# Reshaping a minibinder against a Streptomyces GAF domain protein

The starting design is a 65-residue helical minibinder with no reliable predicted placement on its target, a GAF domain-containing protein from Streptomyces. All structures and binding changes here come from computer prediction rather than lab measurement.

Target: MTSDHRDLVLATLSQNPAVIRTRRELLARHGVTGEADASFDDIADRLAAETGFPYAMVNFTLERQHFAGLHNPPADSGLSIVGRDMDPRHGWCPHVVDRELGLPLHDVHASRLYSGNPVVDAIGITAYYGEPLIHPDTGTVLGTVCVIDQRVHELTESDGLMAIVEKAAAETMANILSR

Starting binder: MAREERLPRPYRFLLRMRRQLIKRVPPEEYPNSMDGENFLIFLRAYAKATGQTPEEVLAELEAEA

A model of the two together, with the target as the first chain:
């Protein structure tokens, strides 16, 4: 009933083919393909260290989500290891891209509306903080920089966490533009 | 620098959320919008932490506009 509508709304965000072509063209102008990249991995590693979150990503929104920068927890931590490729409808980064605004979710289960992402829920993600990567000349959102955790975080942490993620997003955009 | 930067970080965050929200969602739709619902969650938490009602905090946010 309402579950199918909610799934459809979550699944259709950020998937406009013409916008995806524009993103690819802008990234390609700067030699960015969405493939794994050492400098974006460095940004993700520092973001994870600064926030204390086990996962951090530099995510480019193309036909699929490409984690060109990716920090995973240690392989022996007992936490799932996330790959560099994700269905374009999964997670909360598609919402950040369509909103063109940062999204602080201290506890995704606190909300009736955004707690129903079954693929993300299946791997136990509970907290998400993401900022859009906005190309300054065109206003085009290229993707996101985000952190995720399997633990609830305090609401009072959110201002500080978003400031750190915002700085990482600015650093990422500066990196792209310098290429 | 701006007066706003000297405000407490949680309040500045809430103010930023509200400024973006009012461009996109009418108040009667806040409970049925991802952005609106998230704002209400943060508003209520801030009000509780400061010993205010949500209505009092909202009035302060409106005055900062």
């Amino acid at each position: 009933m309402t579950s199918d509508h909610r799934d459809l709304v979550l699944a259709t965000l950020s998937q406009n083919p013409a916008v995806i072509r524009t993103r690819r063209e802008l990234l390609a102008r700067h030699g960015v393909t969405g493939e794994a990249d050492a400098s974006f991995d460095d940004i993700a590693d520092r973001l994870a260290a600064e926030t204390g979150f086990p996962y951090a990503m530099v995510n480019f929104t193309l036909e699929r989500q490409h984690f060109a920068g990716l920090h995973n927890p240690p392989a022996d931590s007992g936490l799932s290891i996330v790959g560099r490729d994700m269905d374009p409808r999964h997670g909360w980064c598609p919402h950040v891209v369509d909103r063109e605004l940062g999204l602080p979710l201290h506890d995704v289960h606190a909300s009736r509306l955004y707690s129903g992402n079954p693929v993300v829920d299946a791997i136990g993600i509970t907290a998400y903080y993401g900022e859009p990567l906005i190309h300054p000349d065109t206003g085009t959102v290229l993707g996101t920089v985000c952190v995720i955790d399997q633990r609830v975080h305090e609401l009072t942490e959110s201002d500080g966490l978003m400031a750190i993620v915002e700085k990482a997003a600015a650093e990422t955009m500066a990196n792209i533009l310098s290429r | 620098m701006a007066r706003e930067e000297r405000l407490p970080r949680p309040y500045r965050f809430l103010l930023r959320m509200r400024r973006q929200l009012i461009k996109r969602v009418p108040p009667e739709e806040y409970p049925n919008s991802m952005d609106g619902e998230n704002f209400l969650i943060f508003l209520r938490a801030y009000a509780k932490a400061t010993g205010q009602t949500p209505e009092e905090v909202l009035a302060e946010l409106e005055a900062e506009a």

Each round makes substitutions in the current lead, the best binder so far. Residues numbered above 65 always belong to the target.

## Pro10 to Ile, Gln20 to Arg

Can we make Pro10 to Ile and Gln20 to Arg without losing binding? Yes, predicted binding improves greatly.

The binder now docks, with both new residues on its first helix. Ile10 rests against target Ser158 and Asp159, and its backbone hydrogen-bonds to Asp159, plausibly through the amide hydrogen that proline lacks. Arg20 bonds to target Arg99's backbone. The pair shares the credit and gives us a new lead.

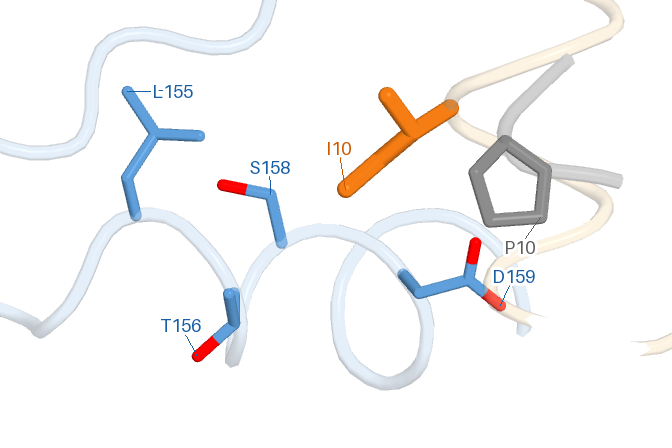
Pro10 to Ile overlaid in the new pose near Ser158 and Asp159, with the old side chain gray, the new one orange and target residues blue. These views use one predicted model apiece and draw its polar contacts as dashes; the text counts only contacts that most of the models share.

## Ile10 to Pro, Arg20 to Glu, Phe42 to Tyr

What would you expect from Ile10 to Pro, Arg20 to Glu and Phe42 to Tyr? A predicted decline, so the lead stays.

The binder shifts. Pro10 only grazes target Asp159, and Glu20 trades the Arg99 bond for contact with Leu101. On the third helix, Tyr42 adds hydrogen bonds to Ser158 and Pro104's backbone, but the losses apparently weigh more.

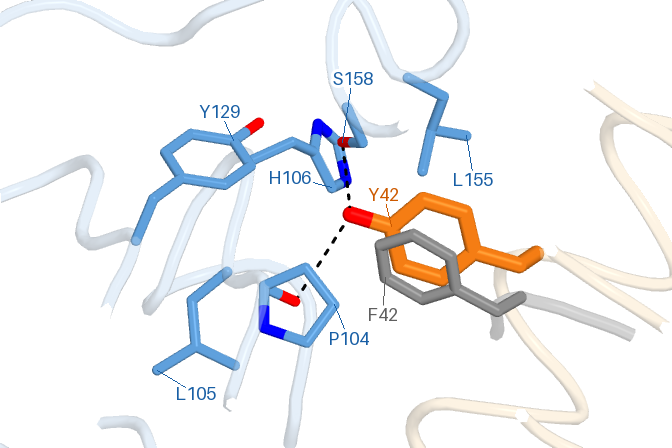
Phe42 to Tyr beside target Pro104, Leu155 and Ser158.

## Ile10 to Glu, Phe13 to Asp, Asn32 to Gln

Do Ile10 to Glu, Phe13 to Asp and Asn32 to Gln reduce binding? Yes, predicted binding falls sharply.

No dependable placement remains. In the lead, Phe13 lies against target Pro104 and Met162, while Asn32, on the second helix, hydrogen-bonds to Arg112. Two new carboxylates probably suit neither that nonpolar patch nor nearby Asp159.

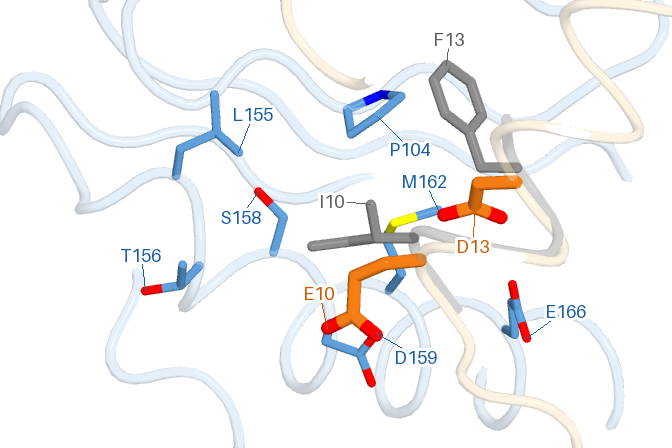
Ile10 to Glu and Phe13 to Asp, overlaid on the lead near target Pro104, Asp159 and Met162.

## Leu7, Pro8 and Phe13 to Arg

Is it safe to change Leu7, Pro8 and Phe13 to Arg? No, binding is expected to drop steeply.

Loop residue Leu7 and first-helix Pro8 both lean on target Asp159 in the lead. Arginine might seem a natural partner for that acid, yet docking becomes uncertain, perhaps because charge cannot replace the lost nonpolar packing.

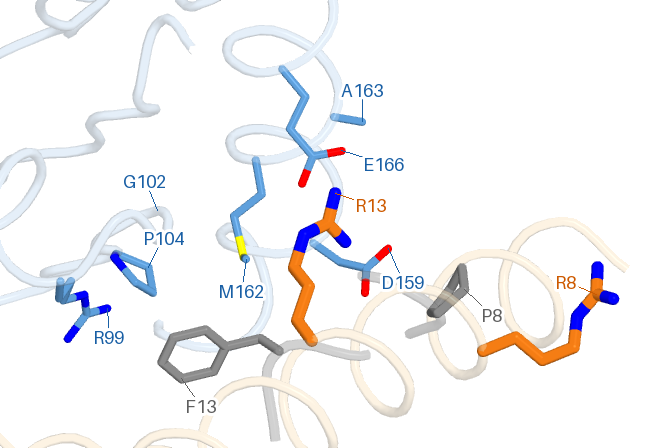
Phe13 to Arg and Pro8 to Arg, overlaid on the lead near target Pro104, Asp159 and Met162.

## Ile10 to Asp

What would you anticipate from Ile10 to Asp alone? A large predicted decline.

Position 10 leaves target Ser158 and Asp159 for Leu155 and Thr156, and the shifted binder loses the backbone bonds from positions 9 and 10 to Asp159. Repulsion between the two aspartates is a likely cause. A new Arg16 salt bridge to Asp159 does not compensate.

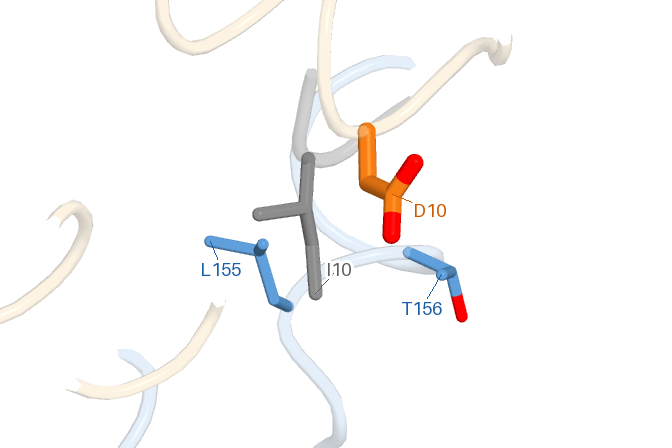
Ile10 to Asp, overlaid in the new pose near target Leu155 and Thr156.

## Arg9 to Asn, Ser33 to Gln

Do Arg9 to Asn and Ser33 to Gln weaken binding? Yes, severely, according to the prediction.

The variant finds no convincing position. In the lead, first-helix Arg9 stretches across target Asp159, Met162 and Ala163 and forms a salt bridge with Glu166, while loop residue Ser33 merely brushes Leu113. Shortening residue 9 is therefore the likelier culprit, though the pair cannot prove it.

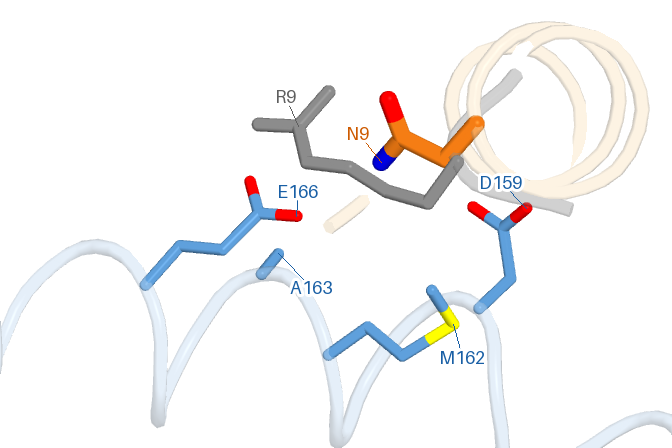
Arg9 to Asn, overlaid on the lead near target Asp159, Met162 and Glu166.

## Glu37 to Arg

Can we order Glu37 to Arg without worry? No, modelled binding drops heavily.

Glu37, on the third helix, hydrogen-bonds to target Ser111 and the backbones of Arg112 and Leu113. Arginine's side chain donates hydrogen bonds where glutamate accepts them, which may explain why the binder no longer settles.

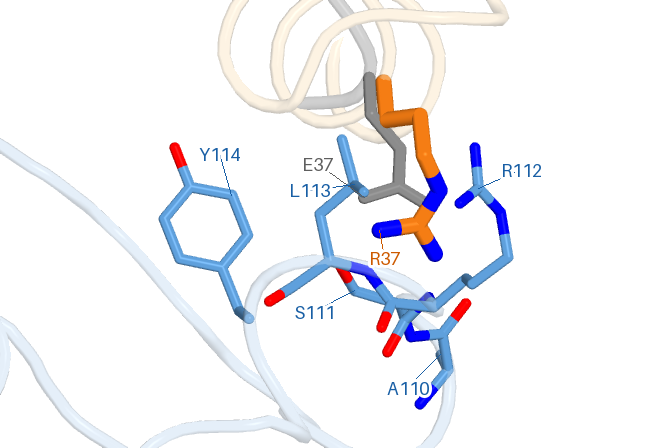
Glu37 to Arg, overlaid on the lead near target Ser111, Arg112 and Leu113.

## Met17 to Asp, Glu37 to Ser

How would Met17 to Asp with Glu37 to Ser fare? Predicted binding is far worse, with no clear docking.

The lead's Met17 packs from the first helix against target Arg99 and Leu101. Aspartate is probably too polar for that job, and serine may be too short to reach Glu37's partners.

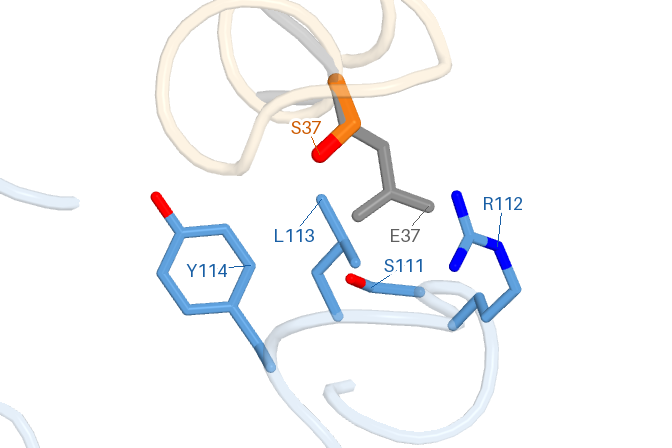
Glu37 to Ser, overlaid on the lead near target Ser111, Arg112 and Leu113.

## Phe42 to Tyr

Does Phe42 to Tyr alone reduce binding? No, predicted binding increases.

The ring keeps its contacts with target Pro104, Leu155 and Ser158, while the added hydroxyl allows hydrogen bonds to Ser158 and His106's backbone. Its companions in round two evidently masked a useful substitution. Tyr42 joins the current lead.

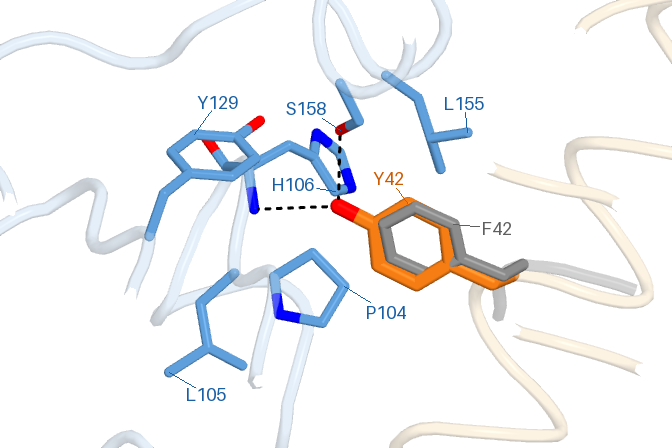
Phe42 to Tyr among target Pro104, His106, Leu155 and Ser158.

## Leu7 to His, Ile10 to Lys, Phe13 to Leu

Can we safely combine Leu7 to His, Ile10 to Lys and Phe13 to Leu? No, a large loss is predicted.

The placement becomes unreliable. Two nonpolar side chains around target Asp159 turn polar, and the ring against Pro104 and Met162 disappears. Any of these could be responsible.

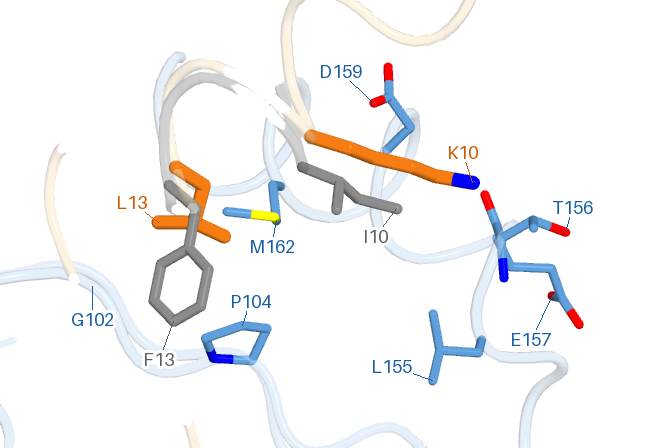
Ile10 to Lys and Phe13 to Leu, overlaid on the lead near target Pro104, Asp159 and Met162.

## Asn38 to Gln

What should we expect from Asn38 to Gln? A decline in computed binding.

On the third helix, Asn38 hydrogen-bonds to target Arg99 and Pro104's backbone and touches Tyr114. Glutamine keeps both bonds but loses Tyr114, and binder Met17 slips off Arg99. The extra methylene seems to spoil a close fit.

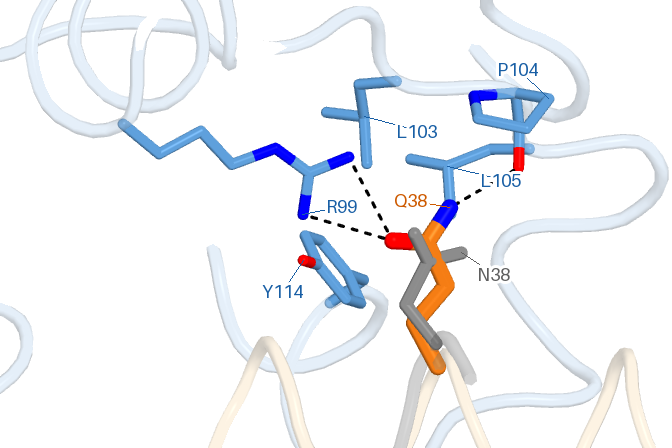
Asn38 to Gln beside target Arg99, Pro104 and Tyr114.

## Ile41 to Glu

Does Ile41 to Glu cost binding? No, predicted binding roughly holds.

This third-helix position exchanges contact with target Ser111 for a hydrogen bond to His106 and packing against Leu155. The trade appears even, and the current lead keeps Ile41.

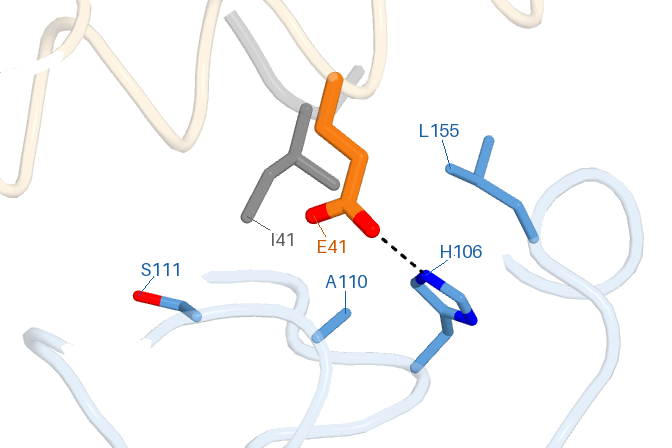
Ile41 to Glu near target His106, Ser111 and Leu155.

## Arg9 to Ile, Arg24 to Glu, Met34 to Ile

Can we order Arg9 to Ile, Arg24 to Glu and Met34 to Ile without sacrificing binding? Yes, binding is predicted to improve.

Ile9 keeps the backbone bond to target Asp159 and adds contact with Met162, while binder Arg16 gains a salt bridge to Glu166. On the third helix, Ile34 stays against Tyr114 but exchanges His95 and Leu113 for Trp92, and the backbone bond to Tyr114 passes to Asn38. Loop position 24 has no lasting target contact either way.

Better nonpolar fit may outweigh losses such as Arg20's bond to Arg99, though no single substitution can claim the gain. All three enter the lead.

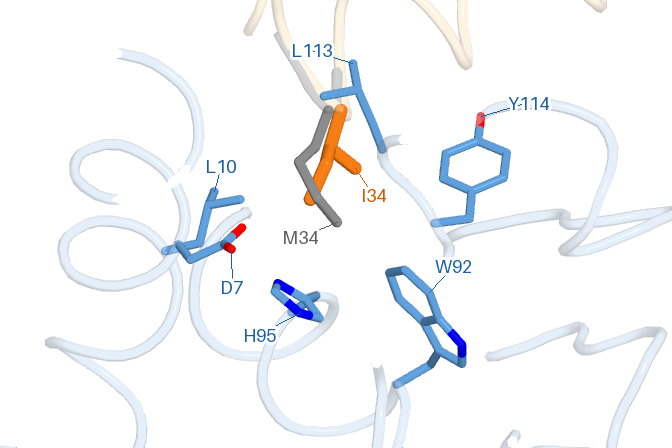
Met34 to Ile near target Trp92, His95, Leu113 and Tyr114.

## Leu7 to Asn

What would happen with Leu7 to Asn? A steep decline in predicted binding.

Leu7 nestles against target Thr156 and Asp159, and with similarly sized but polar asparagine the binder has no trustworthy placement. Nonpolar bulk seems to matter here, even beside polar target residues.

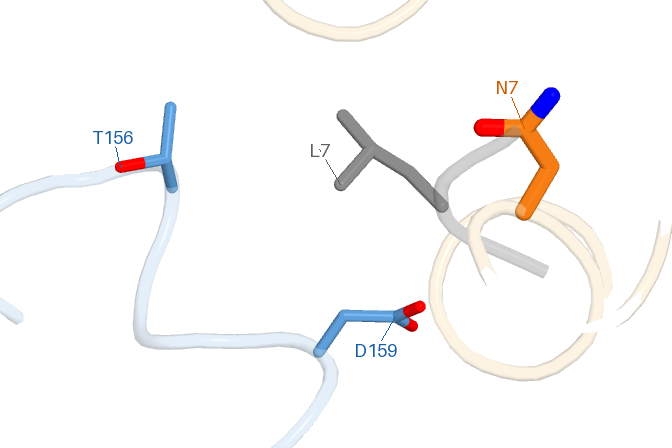
Leu7 to Asn, overlaid on the lead near target Thr156 and Asp159.

## Asn38 to Met

Does Asn38 to Met reduce binding? Yes, the predicted loss is large.

Methionine lies against target Leu105 and Tyr114, but the hydrogen bonds to Arg99, Pro104 and Tyr114 vanish. Together with glutamine's milder decline, this suggests that both polarity and length count.

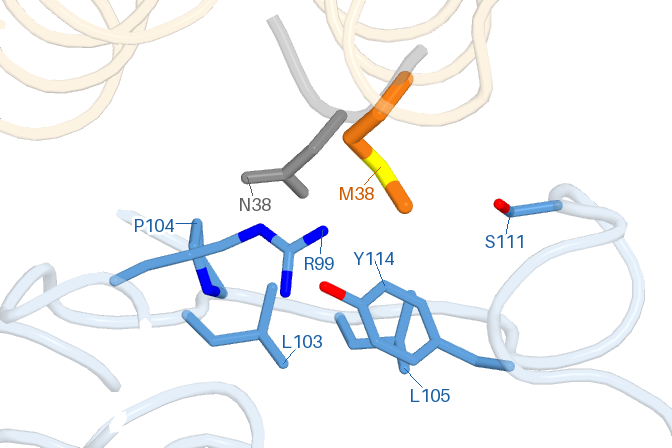
Asn38 to Met among target Arg99, Pro104, Leu105 and Tyr114.

## Met17 to Phe

Is Met17 to Phe a safe substitution? No, binding is expected to drop.

The ring meets target Pro104 instead of Arg99 and Leu101. Binder Glu37 gains bonds to the target backbone, but Phe13 loses Met162, and Asn38 and Ile41 lose their links to Tyr114. Flexible methionine probably fits where a rigid ring forces rearrangement.

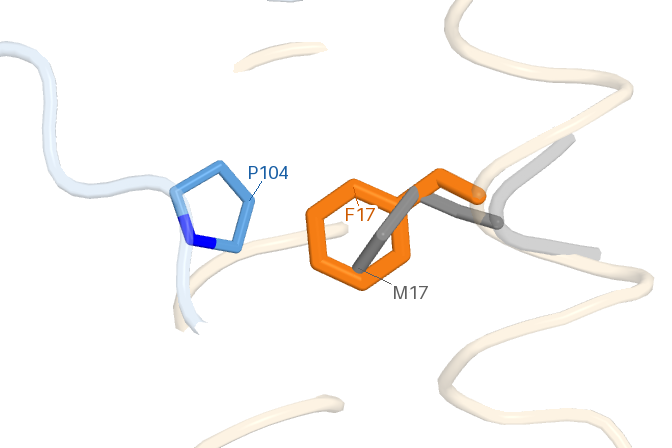
Met17 to Phe, overlaid in the new pose beside target Pro104.

## What this target wants

The best design comes from round thirteen and carries Arg9 to Ile, Pro10 to Ile, Gln20 to Arg, Arg24 to Glu, Met34 to Ile and Phe42 to Tyr. It docks confidently and is predicted to bind far better than the start.

Final binder: MAREERLPIIYRFLLRMRRRLIKEVPPEEYPNSIDGENFLIYLRAYAKATGQTPEEVLAELEAEA

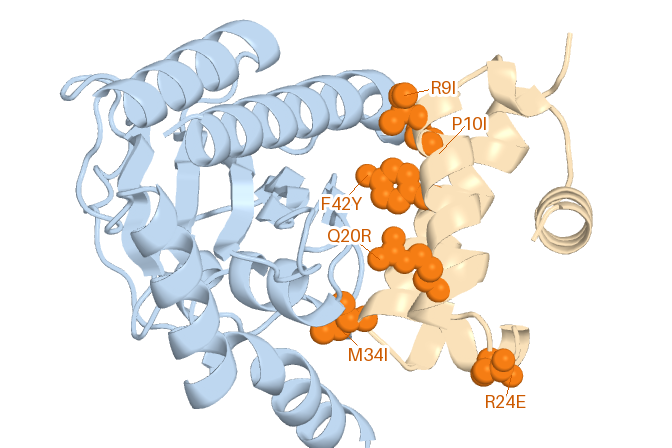
The final complex, with the target pale blue, the binder pale orange and side chains changed from the start as orange spheres.

Along the binder's first helix and preceding loop, the predictions favor nonpolar side chains. Leu7, Ile9 and Ile10 surround target Asp159, with the backbones of 9 and 10 hydrogen-bonding to it. Phe13 covers Pro104 and Met162, and flexible Met17 meets Arg99 and Leu101. Arg12 and Arg16 pair with target Glu166, though neither is tested by substitution.

On the third helix, the predictions favor Ile34 against Trp92 and Tyr114, plus well-placed polar groups: acidic Glu37 by Ser111, a short amide at 38 linking Arg99 and Pro104, and Tyr42 bonding to Ser158. Position 41 tolerates isoleucine or glutamate.

The clearest things to avoid, each predicted to hurt on its own, are polar asparagine at 7, acidic aspartate at 10, a phenyl ring at 17, charge reversal at 37 and a longer side chain at 38.